Design review of an antibody Fv against a WGR domain-containing protein

The target was a WGR domain-containing protein, or possibly one domain of it, from a Candidatus Competibacteraceae bacterium.

Target sequence: MQSTPHTQPTTMIYAVDTWQHLRWHKDTRYYDAQLHQDLWGQWVLTCAWGRRNSKLGQVRHTPCETYQQGLDLLQATIKRRKQRGYVLVES

Starting Fv: VH: QVQLVQSGAEVRKPGASVKVSCKASGDSFRNHAYSWVRQAPGQGLEWMGSIHLLLGLIAYAQKFQGRVTITADESTSTAYMELSSLRSEDTAIYYCARYEKSIGGFASWGKGTLVTVSS VL: DIQMTQSPSTLSASIGDRVTITCRASEGIGNSLAWYQQKPGKAPKLLIYKASNLQSGAPSRFSGSGSGTDFTLTISSLQPDDFATYYCQQFYDDLSTFGGGTKLEIK

A model of the two together, with the target as the first chain:
Amino acid sequence: MQSTPHTQPTTMIYAVDTWQHLRWHKDTRYYDAQLHQDLWGQWVLTCAWGRRNSKLGQVRHTPCETYQQGLDLLQATIKRRKQRGYVLVES
Amino acid sequence: QVQLVQSGAEVRKPGASVKVSCKASGDSFRNHAYSWVRQAPGQGLEWMGSIHLLLGLIAYAQKFQGRVTITADESTSTAYMELSSLRSEDTAIYYCARYEKSIGGFASWGKGTLVTVSS
Amino acid sequence: DIQMTQSPSTLSASIGDRVTITCRASEGIGNSLAWYQQKPGKAPKLLIYKASNLQSGAPSRFSGSGSGTDFTLTISSLQPDDFATYYCQQFYDDLSTFGGGTKLEIK
Repeated sequence: MQSTPHTQPTTMIYAVDTWQHLRWHKDTRYYDAQLHQDLWGQWVLTCAWGRRNSKLGQVRHTPCETYQQGLDLLQATIKRRKQRGYVLVES
Repeated sequence: QVQLVQSGAEVRKPGASVKVSCKASGDSFRNHAYSWVRQAPGQGLEWMGSIHLLLGLIAYAQKFQGRVTITADESTSTAYMELSSLRSEDTAIYYCARYEKSIGGFASWGKGTLVTVSS
Repeated sequence: DIQMTQSPSTLSASIGDRVTITCRASEGIGNSLAWYQQKPGKAPKLLIYKASNLQSGAPSRFSGSGSGTDFTLTISSLQPDDFATYYCQQFYDDLSTFGGGTKLEIK
């Protein structure tokens, strides 16, 4: 009789309080990285970059299988921004 | 596990609008994405859009952008879809469905609402 | 919007056959894909989620595989109850798209 709830992974459905949003500047350039979930709960690292006061920026969405994979990608991004002389202005 | 109860069949003339409702029974209405999917006679399924109140997100398929409006009323646990500027090609069964993030699909469906657009 | 190309559109098969239906996404979607079965006059029924996980209550003869852009639904030994229309559906970047469907008919 006991239909076990073995079908329930322990992950929270939407963990908005764990989302990350970092923003960097270098001279007139910006770089924005956000680790967040989309409408379907999928983890995504969304990066946007360009020059401030321009509509011509670029956006890249990188789907992540897990939150930890997203954090690893974000850490690599933080390292690259620091190496390229960007200054974190929001976190 | 959730029951989705849709409003009854509708007949409209071209150029009019229609609003279909979908009442969810059960807990946690704001914690799920509620979606609208249509199927014209003899045709496949088309996702129209979805709303998720907790996330504050509404998304629409490009084909319907500008004609469809999806809303929800948390106090009545009811989602709504309004389609404007109706044409005969909009004649279809309109389903509501709930996305189950823990699963990754539409596990609960309403029975559908037939909308007929004819002169 | 991501395009989902489902093939074949119609498939004729006999009871006991192994049946394969494919979906291809125009962009990589990871494993964010579901498979549905629909019988005439009824709402679709979820069979497979996250590309390869069998939904509770679905027969074990159904399986799903693939990731990225190429996905397959397989029925290992076709039963009479399996003659229906099958749809894939992707979930990516706040959007969703169904494949065009595969009508599975008795030969």

The site centred on the target's L39 and W40, in a loop between strands, and extended to I13, Y14 and P63. Binder residues are marked HC (heavy chain) or LC (light chain) and numbered sequentially along each chain; unmarked residues are the target's. All structures, gains, losses and neutral results were computed rather than measured.

1. According to the model, HC L54F/LC D93Y likely enhanced binding over the starting design. HC F54 rested against Y14 and V16, where leucine had only grazed Y14. LC Y93 kept the backbone hydrogen bond to D38 and added packing against V44 and H61. Either ring may have helped by burying more surface. This variant became the running best.

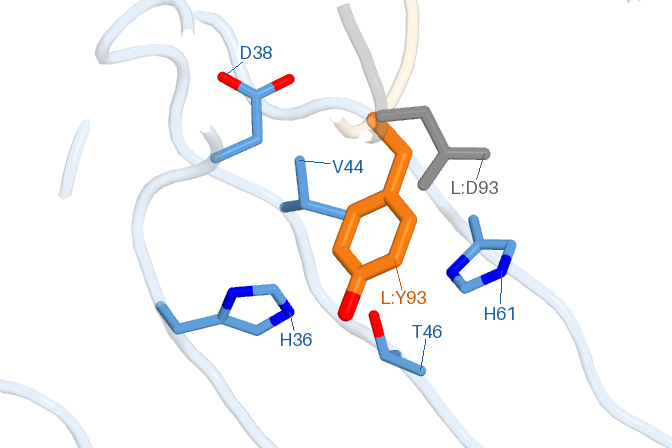
LC D93Y, with the old side chain gray, the new one orange, and target residues including D38, V44 and H61 blue. Dashes in these pictures mark polar contacts in a single prediction; the discussion ignores those that don't recur across predictions.

2. The predicted outcome of HC F54A/HC Y99F was no real change in binding. Alanine gave up the contacts with Y14 and V16. HC F99 still lay against W40 but lacked the hydroxyl that had bonded to its backbone. These interactions appeared dispensable, and the running best stood.

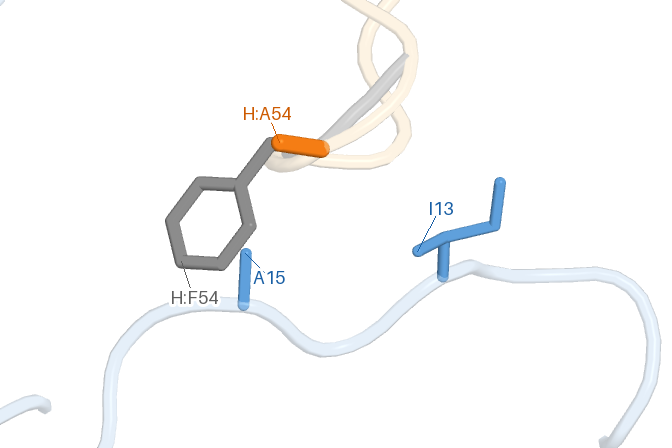
HC F54A with target I13 and A15, the old binder overlaid on the new pose.

3. After HC F54A/LC Y93T, the binder was expected to hold the target about as tightly as the running best. Both rings' packing disappeared, and the backbone of LC T93 bonded to W40 instead of D38. The contacts did not explain why removing both recently added rings cost so little. Neither replacement was kept.

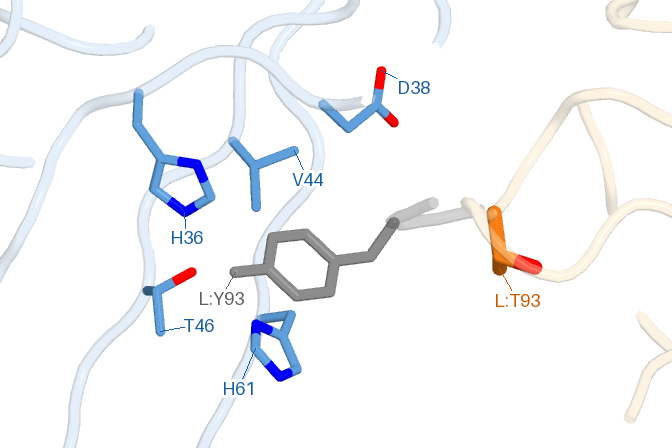
LC Y93T with target D38, V44 and H61.

4. The model indicated that HC F54A/LC L95P likely diminished binding greatly. No reliable pose emerged. Since HC F54A had been tolerated twice, suspicion fell on proline, which lacks an amide hydrogen and could have disrupted the backbone bond from LC L95 to W40.

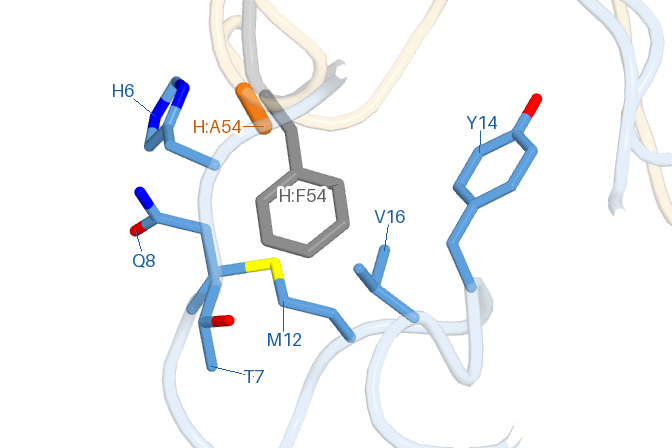
HC F54A overlaid on the earlier pose, with target Y14 and V16.

5. The computed outcome of HC S50W/HC L57N was a large loss of binding. The variant could not be placed with confidence. Tryptophan may have crowded L39 and W40, which the small serine had just reached, while polar asparagine may have forfeited leucine's hydrophobic contact with L39.

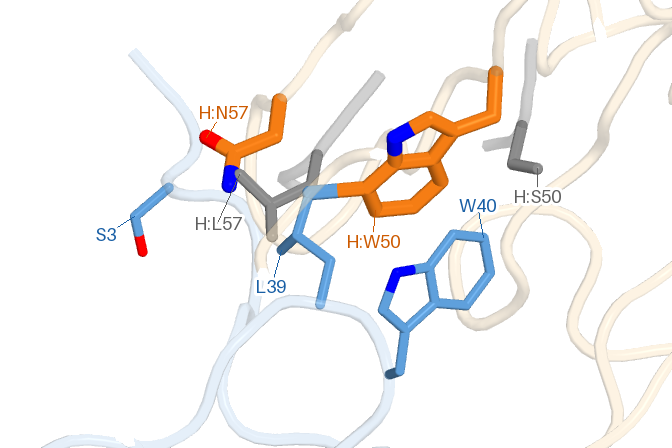
HC S50W/HC L57N with target L39 and W40.

6. After HC K101R/LC L95R, the predicted hold was about as tight as that of the running best. HC R101 kept lysine's contacts with I13 and G41, reached Y14 and W40, and hydrogen-bonded to the I13 backbone. LC R95 preserved the backbone bond to W40, while HC L55 left L39. The added contacts brought no net benefit, and the pair was dropped.

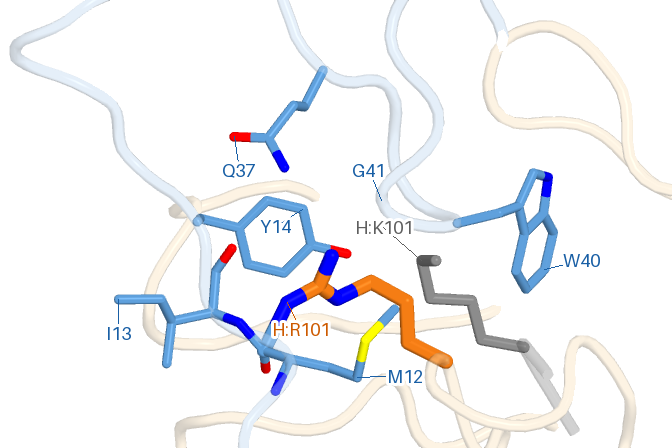
HC K101R with target I13, Y14, W40 and G41.

7. By the model's estimate, HC F54L/HC Y99F likely had no effect on binding. The restored leucine met V16 but not Y14, and HC F99 again contacted W40 without the hydrogen bond. This reinforced the impression that HC position 54 did not need a ring. The running best was unchanged.

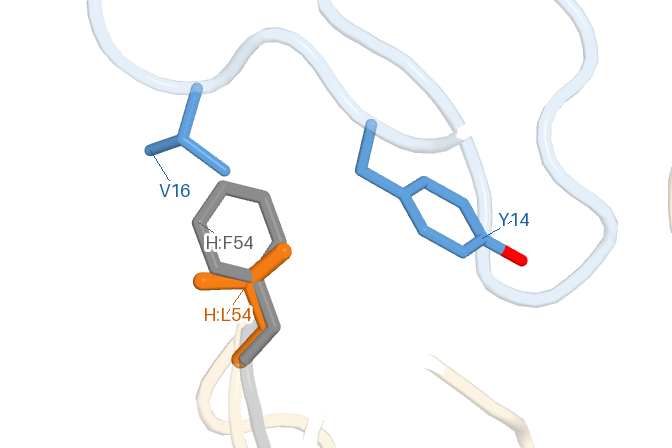
HC F54L with target Y14 and V16, the old binder overlaid on the new pose.

8. The modelled outcome of LC Y92H/LC L95G was essentially unchanged binding. Histidine settled against P63, which tyrosine had only brushed. Glycine retained the bond to W40, suggesting that LC position 95 worked through its backbone. Neither replacement was carried forward.

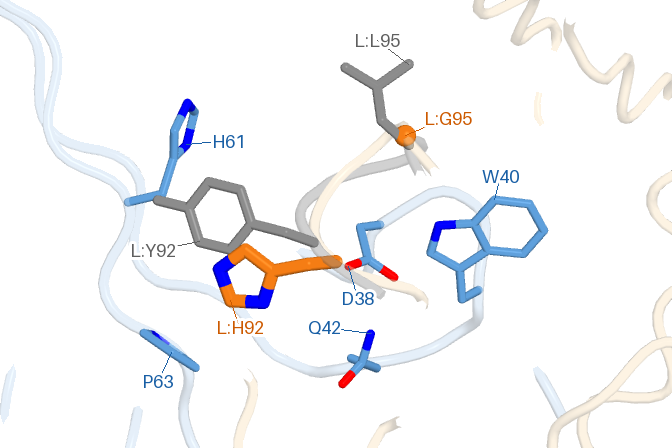
LC Y92H/LC L95G with target D38, W40 and P63.

9. After HC S50R/LC Y92Q, the binder was predicted to hold on far more loosely than the running best. There was no trustworthy pose to inspect. LC Y92 had made only light contacts, so the likelier cause was a long, charged arginine beside hydrophobic L39 and W40.

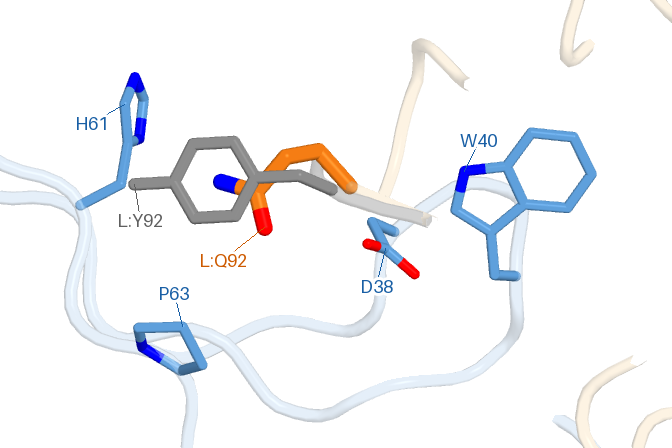
LC Y92Q overlaid on the earlier pose, with target D38, W40 and P63.

10. From what the model said, HC F54A/HC L55K likely diminished binding. Alanine made no lasting contact, and lysine merely skimmed Y14, Q37 and D38, whereas HC L55 had nestled against Y14, W19 and L39. Given the earlier tolerance of HC F54A, this probably reflected lost hydrophobic packing at HC position 55, or at both neighbours together.

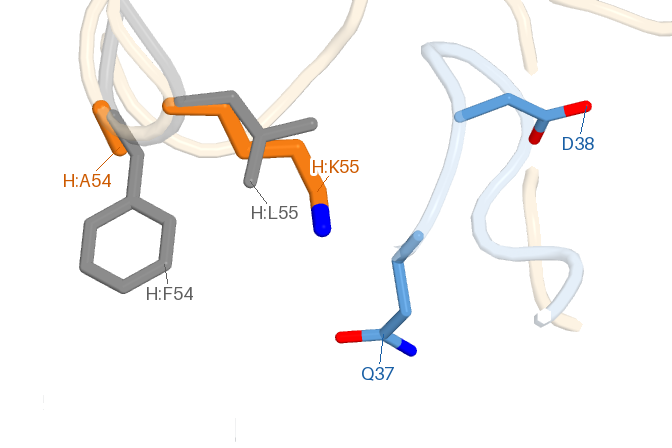
HC F54A/HC L55K with target Q37 and D38, the old binder overlaid on the new pose.

11. The predicted outcome of HC G56L/LC S96L was a loss of binding. The pose was uncertain. LC S96 had sat against W40, where leucine may not have fitted. HC G56 had made no steady contact, but its flexibility may have helped shape CDR-H2.

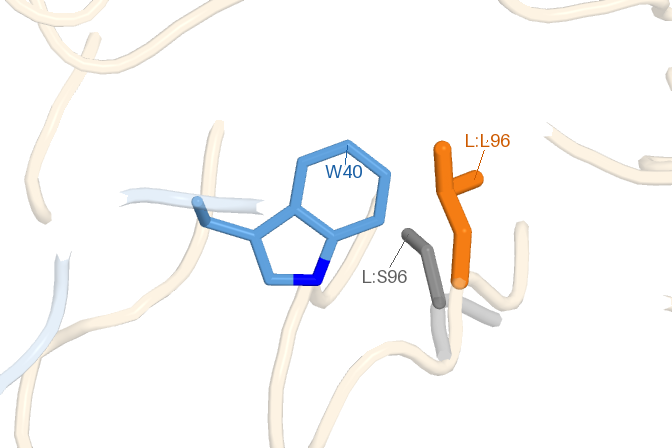
LC S96L with target W40.

12. After HC F54T/HC F106Y, the modelled grip roughly matched that of the running best. Threonine kept only a glancing contact with V16, and HC Y106 touched W40 more lightly than phenylalanine had. Both positions seemed to accept some polarity, though neither replacement was adopted.

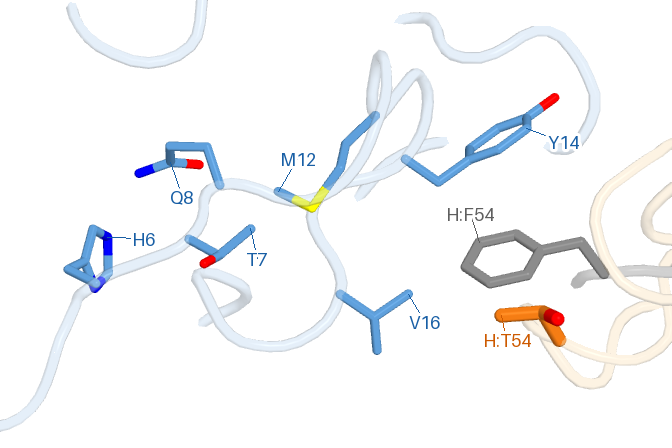
HC F54T with target M12, Y14 and V16.

13. The model suggested that HC S50K/LC Y93K likely diminished binding sharply. It found no dependable pose. The tyrosine against V44 and H61 was gone, but its removal had been tolerated before. Bulk or charge at HC position 50, next to W40, was again the stronger suspect.

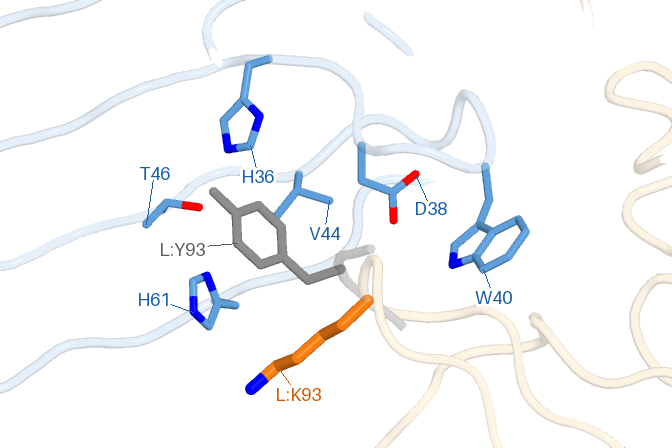
LC Y93K overlaid on the earlier pose, with target D38, V44 and H61.

14. The computed outcome of HC Y99F/LC L95P was a severe loss of binding. Both original residues had hydrogen-bonded to W40, and the new contacts could not be established. HC Y99F had twice appeared in neutral variants, which again implicated proline's constraint on the CDR-L3 backbone.

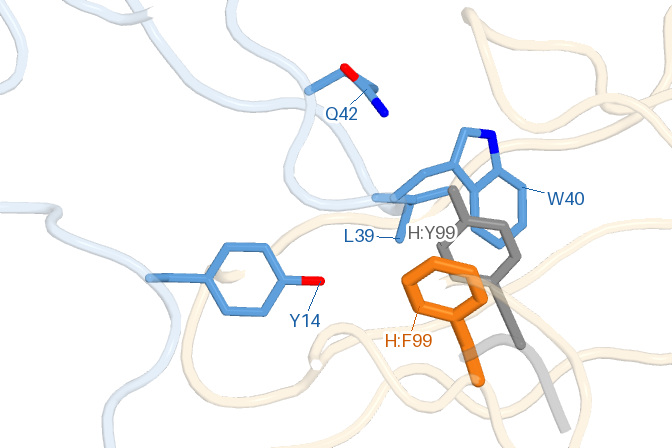
HC Y99F with target L39, W40 and Q42.

15. After HC K101F/LC N31Y, the binder was expected to hold the target more tightly than the running best. HC F101 kept the contacts with I13 and G41 and added W40, a largely nonpolar patch that plausibly preferred a ring to a charge. LC position 31 made no steady contact before or after, although its contribution was not isolated. Elsewhere, LC Y93 gained a backbone bond to W40 and HC L55 left L39. This variant became the running best.

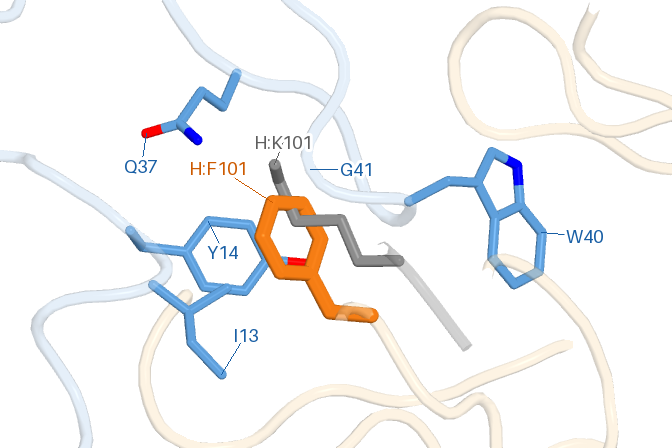
HC K101F with target I13, W40 and G41.

16. According to the model, LC Y92I/LC Y93W likely left binding unchanged. Isoleucine maintained the contact with P63. Tryptophan still covered V44 and H61 and kept the backbone bond to D38, but lost hydrogen bonds to W40 and H61. The retained packing may have sufficed, and the running best stood.

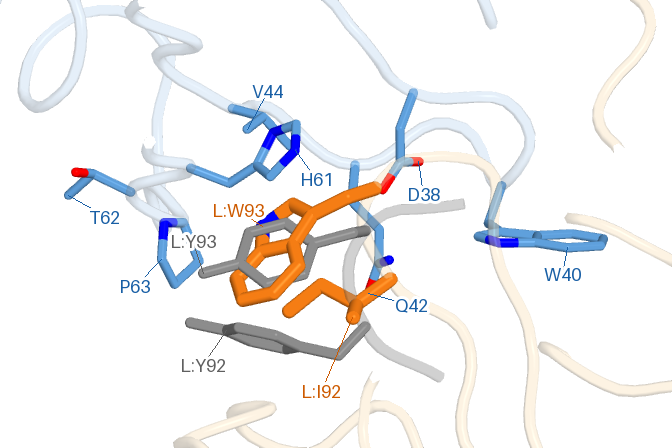
LC Y92I/LC Y93W with target D38, V44, H61 and P63.

17. The predicted outcome of HC L57F/HC Y99F was a large loss of binding. No convincing pose was obtained. Losing the HC Y99 hydrogen bond to W40 had been tolerated earlier, so the rigid ring of HC F57 may have fitted poorly where leucine had met L39.

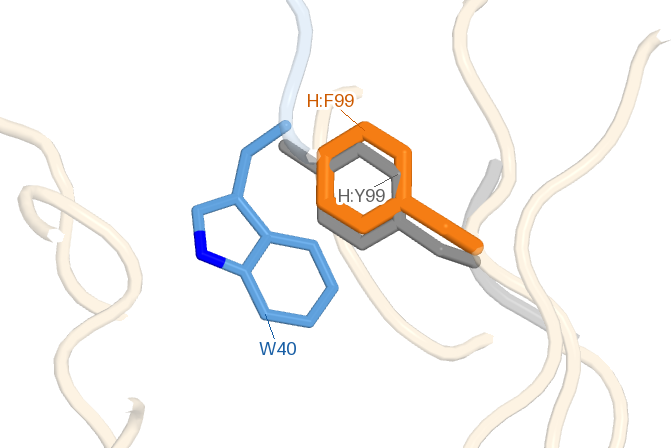
HC Y99F overlaid on the earlier pose, with target W40.

18. After HC H52N/HC L55I, the binder was predicted to hold on more tightly than the running best. Histidine had simply leaned on Y14 and L39; the smaller asparagine stayed against L39 and hydrogen-bonded to its backbone and to Y14. Isoleucine kept Y14 but lost W19. Nearby, HC S50 closed on W40 and HC F101 on Y14, while HC A33 left L39. The amide's new bonds offered a plausible explanation, but the replacements were not separated. Both were kept.

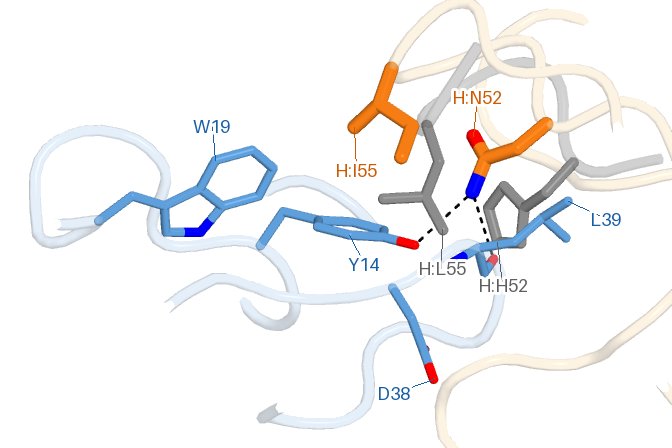
HC H52N/HC L55I with target Y14, W19 and L39.

Variant 18 was the overall best, carrying HC H52N/L54F/L55I/K101F and LC N31Y/D93Y. Its predicted binding was far better than that of the starting design, and its interface was modelled with moderate confidence.

Final Fv: VH: QVQLVQSGAEVRKPGASVKVSCKASGDSFRNHAYSWVRQAPGQGLEWMGSINLFIGLIAYAQKFQGRVTITADESTSTAYMELSSLRSEDTAIYYCARYEFSIGGFASWGKGTLVTVSS VL: DIQMTQSPSTLSASIGDRVTITCRASEGIGYSLAWYQQKPGKAPKLLIYKASNLQSGAPSRFSGSGSGTDFTLTISSLQPDDFATYYCQQFYYDLSTFGGGTKLEIK

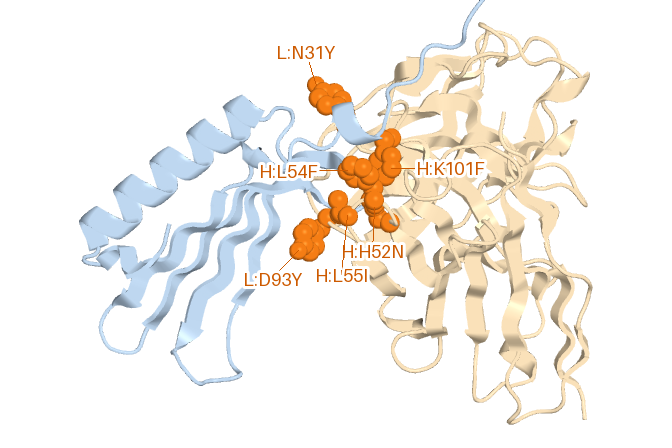
The final complex, with the target pale blue, the binder pale orange and side chains changed from the start as orange spheres.

The predictions favored enclosing W40 with aromatic side chains (HC W47, Y99, F101 and F106, and LC F91) and small ones (HC S50 and LC S96), while LC positions 93 to 95 hydrogen-bonded along D38 to W40. Around Y14 and L39, they favored a compact polar residue at HC 52, an aliphatic one at HC 55 and leucine at HC 57. Rings at HC 54 and LC 93 accompanied a predicted gain, but both positions were permissive. Although every replacement was tested in a pair, the pattern argued against bulky or charged residues at HC 50, proline at LC 95, and asparagine or phenylalanine at HC 57, and more tentatively against lysine at HC 55 and leucine at HC 56 or LC 96.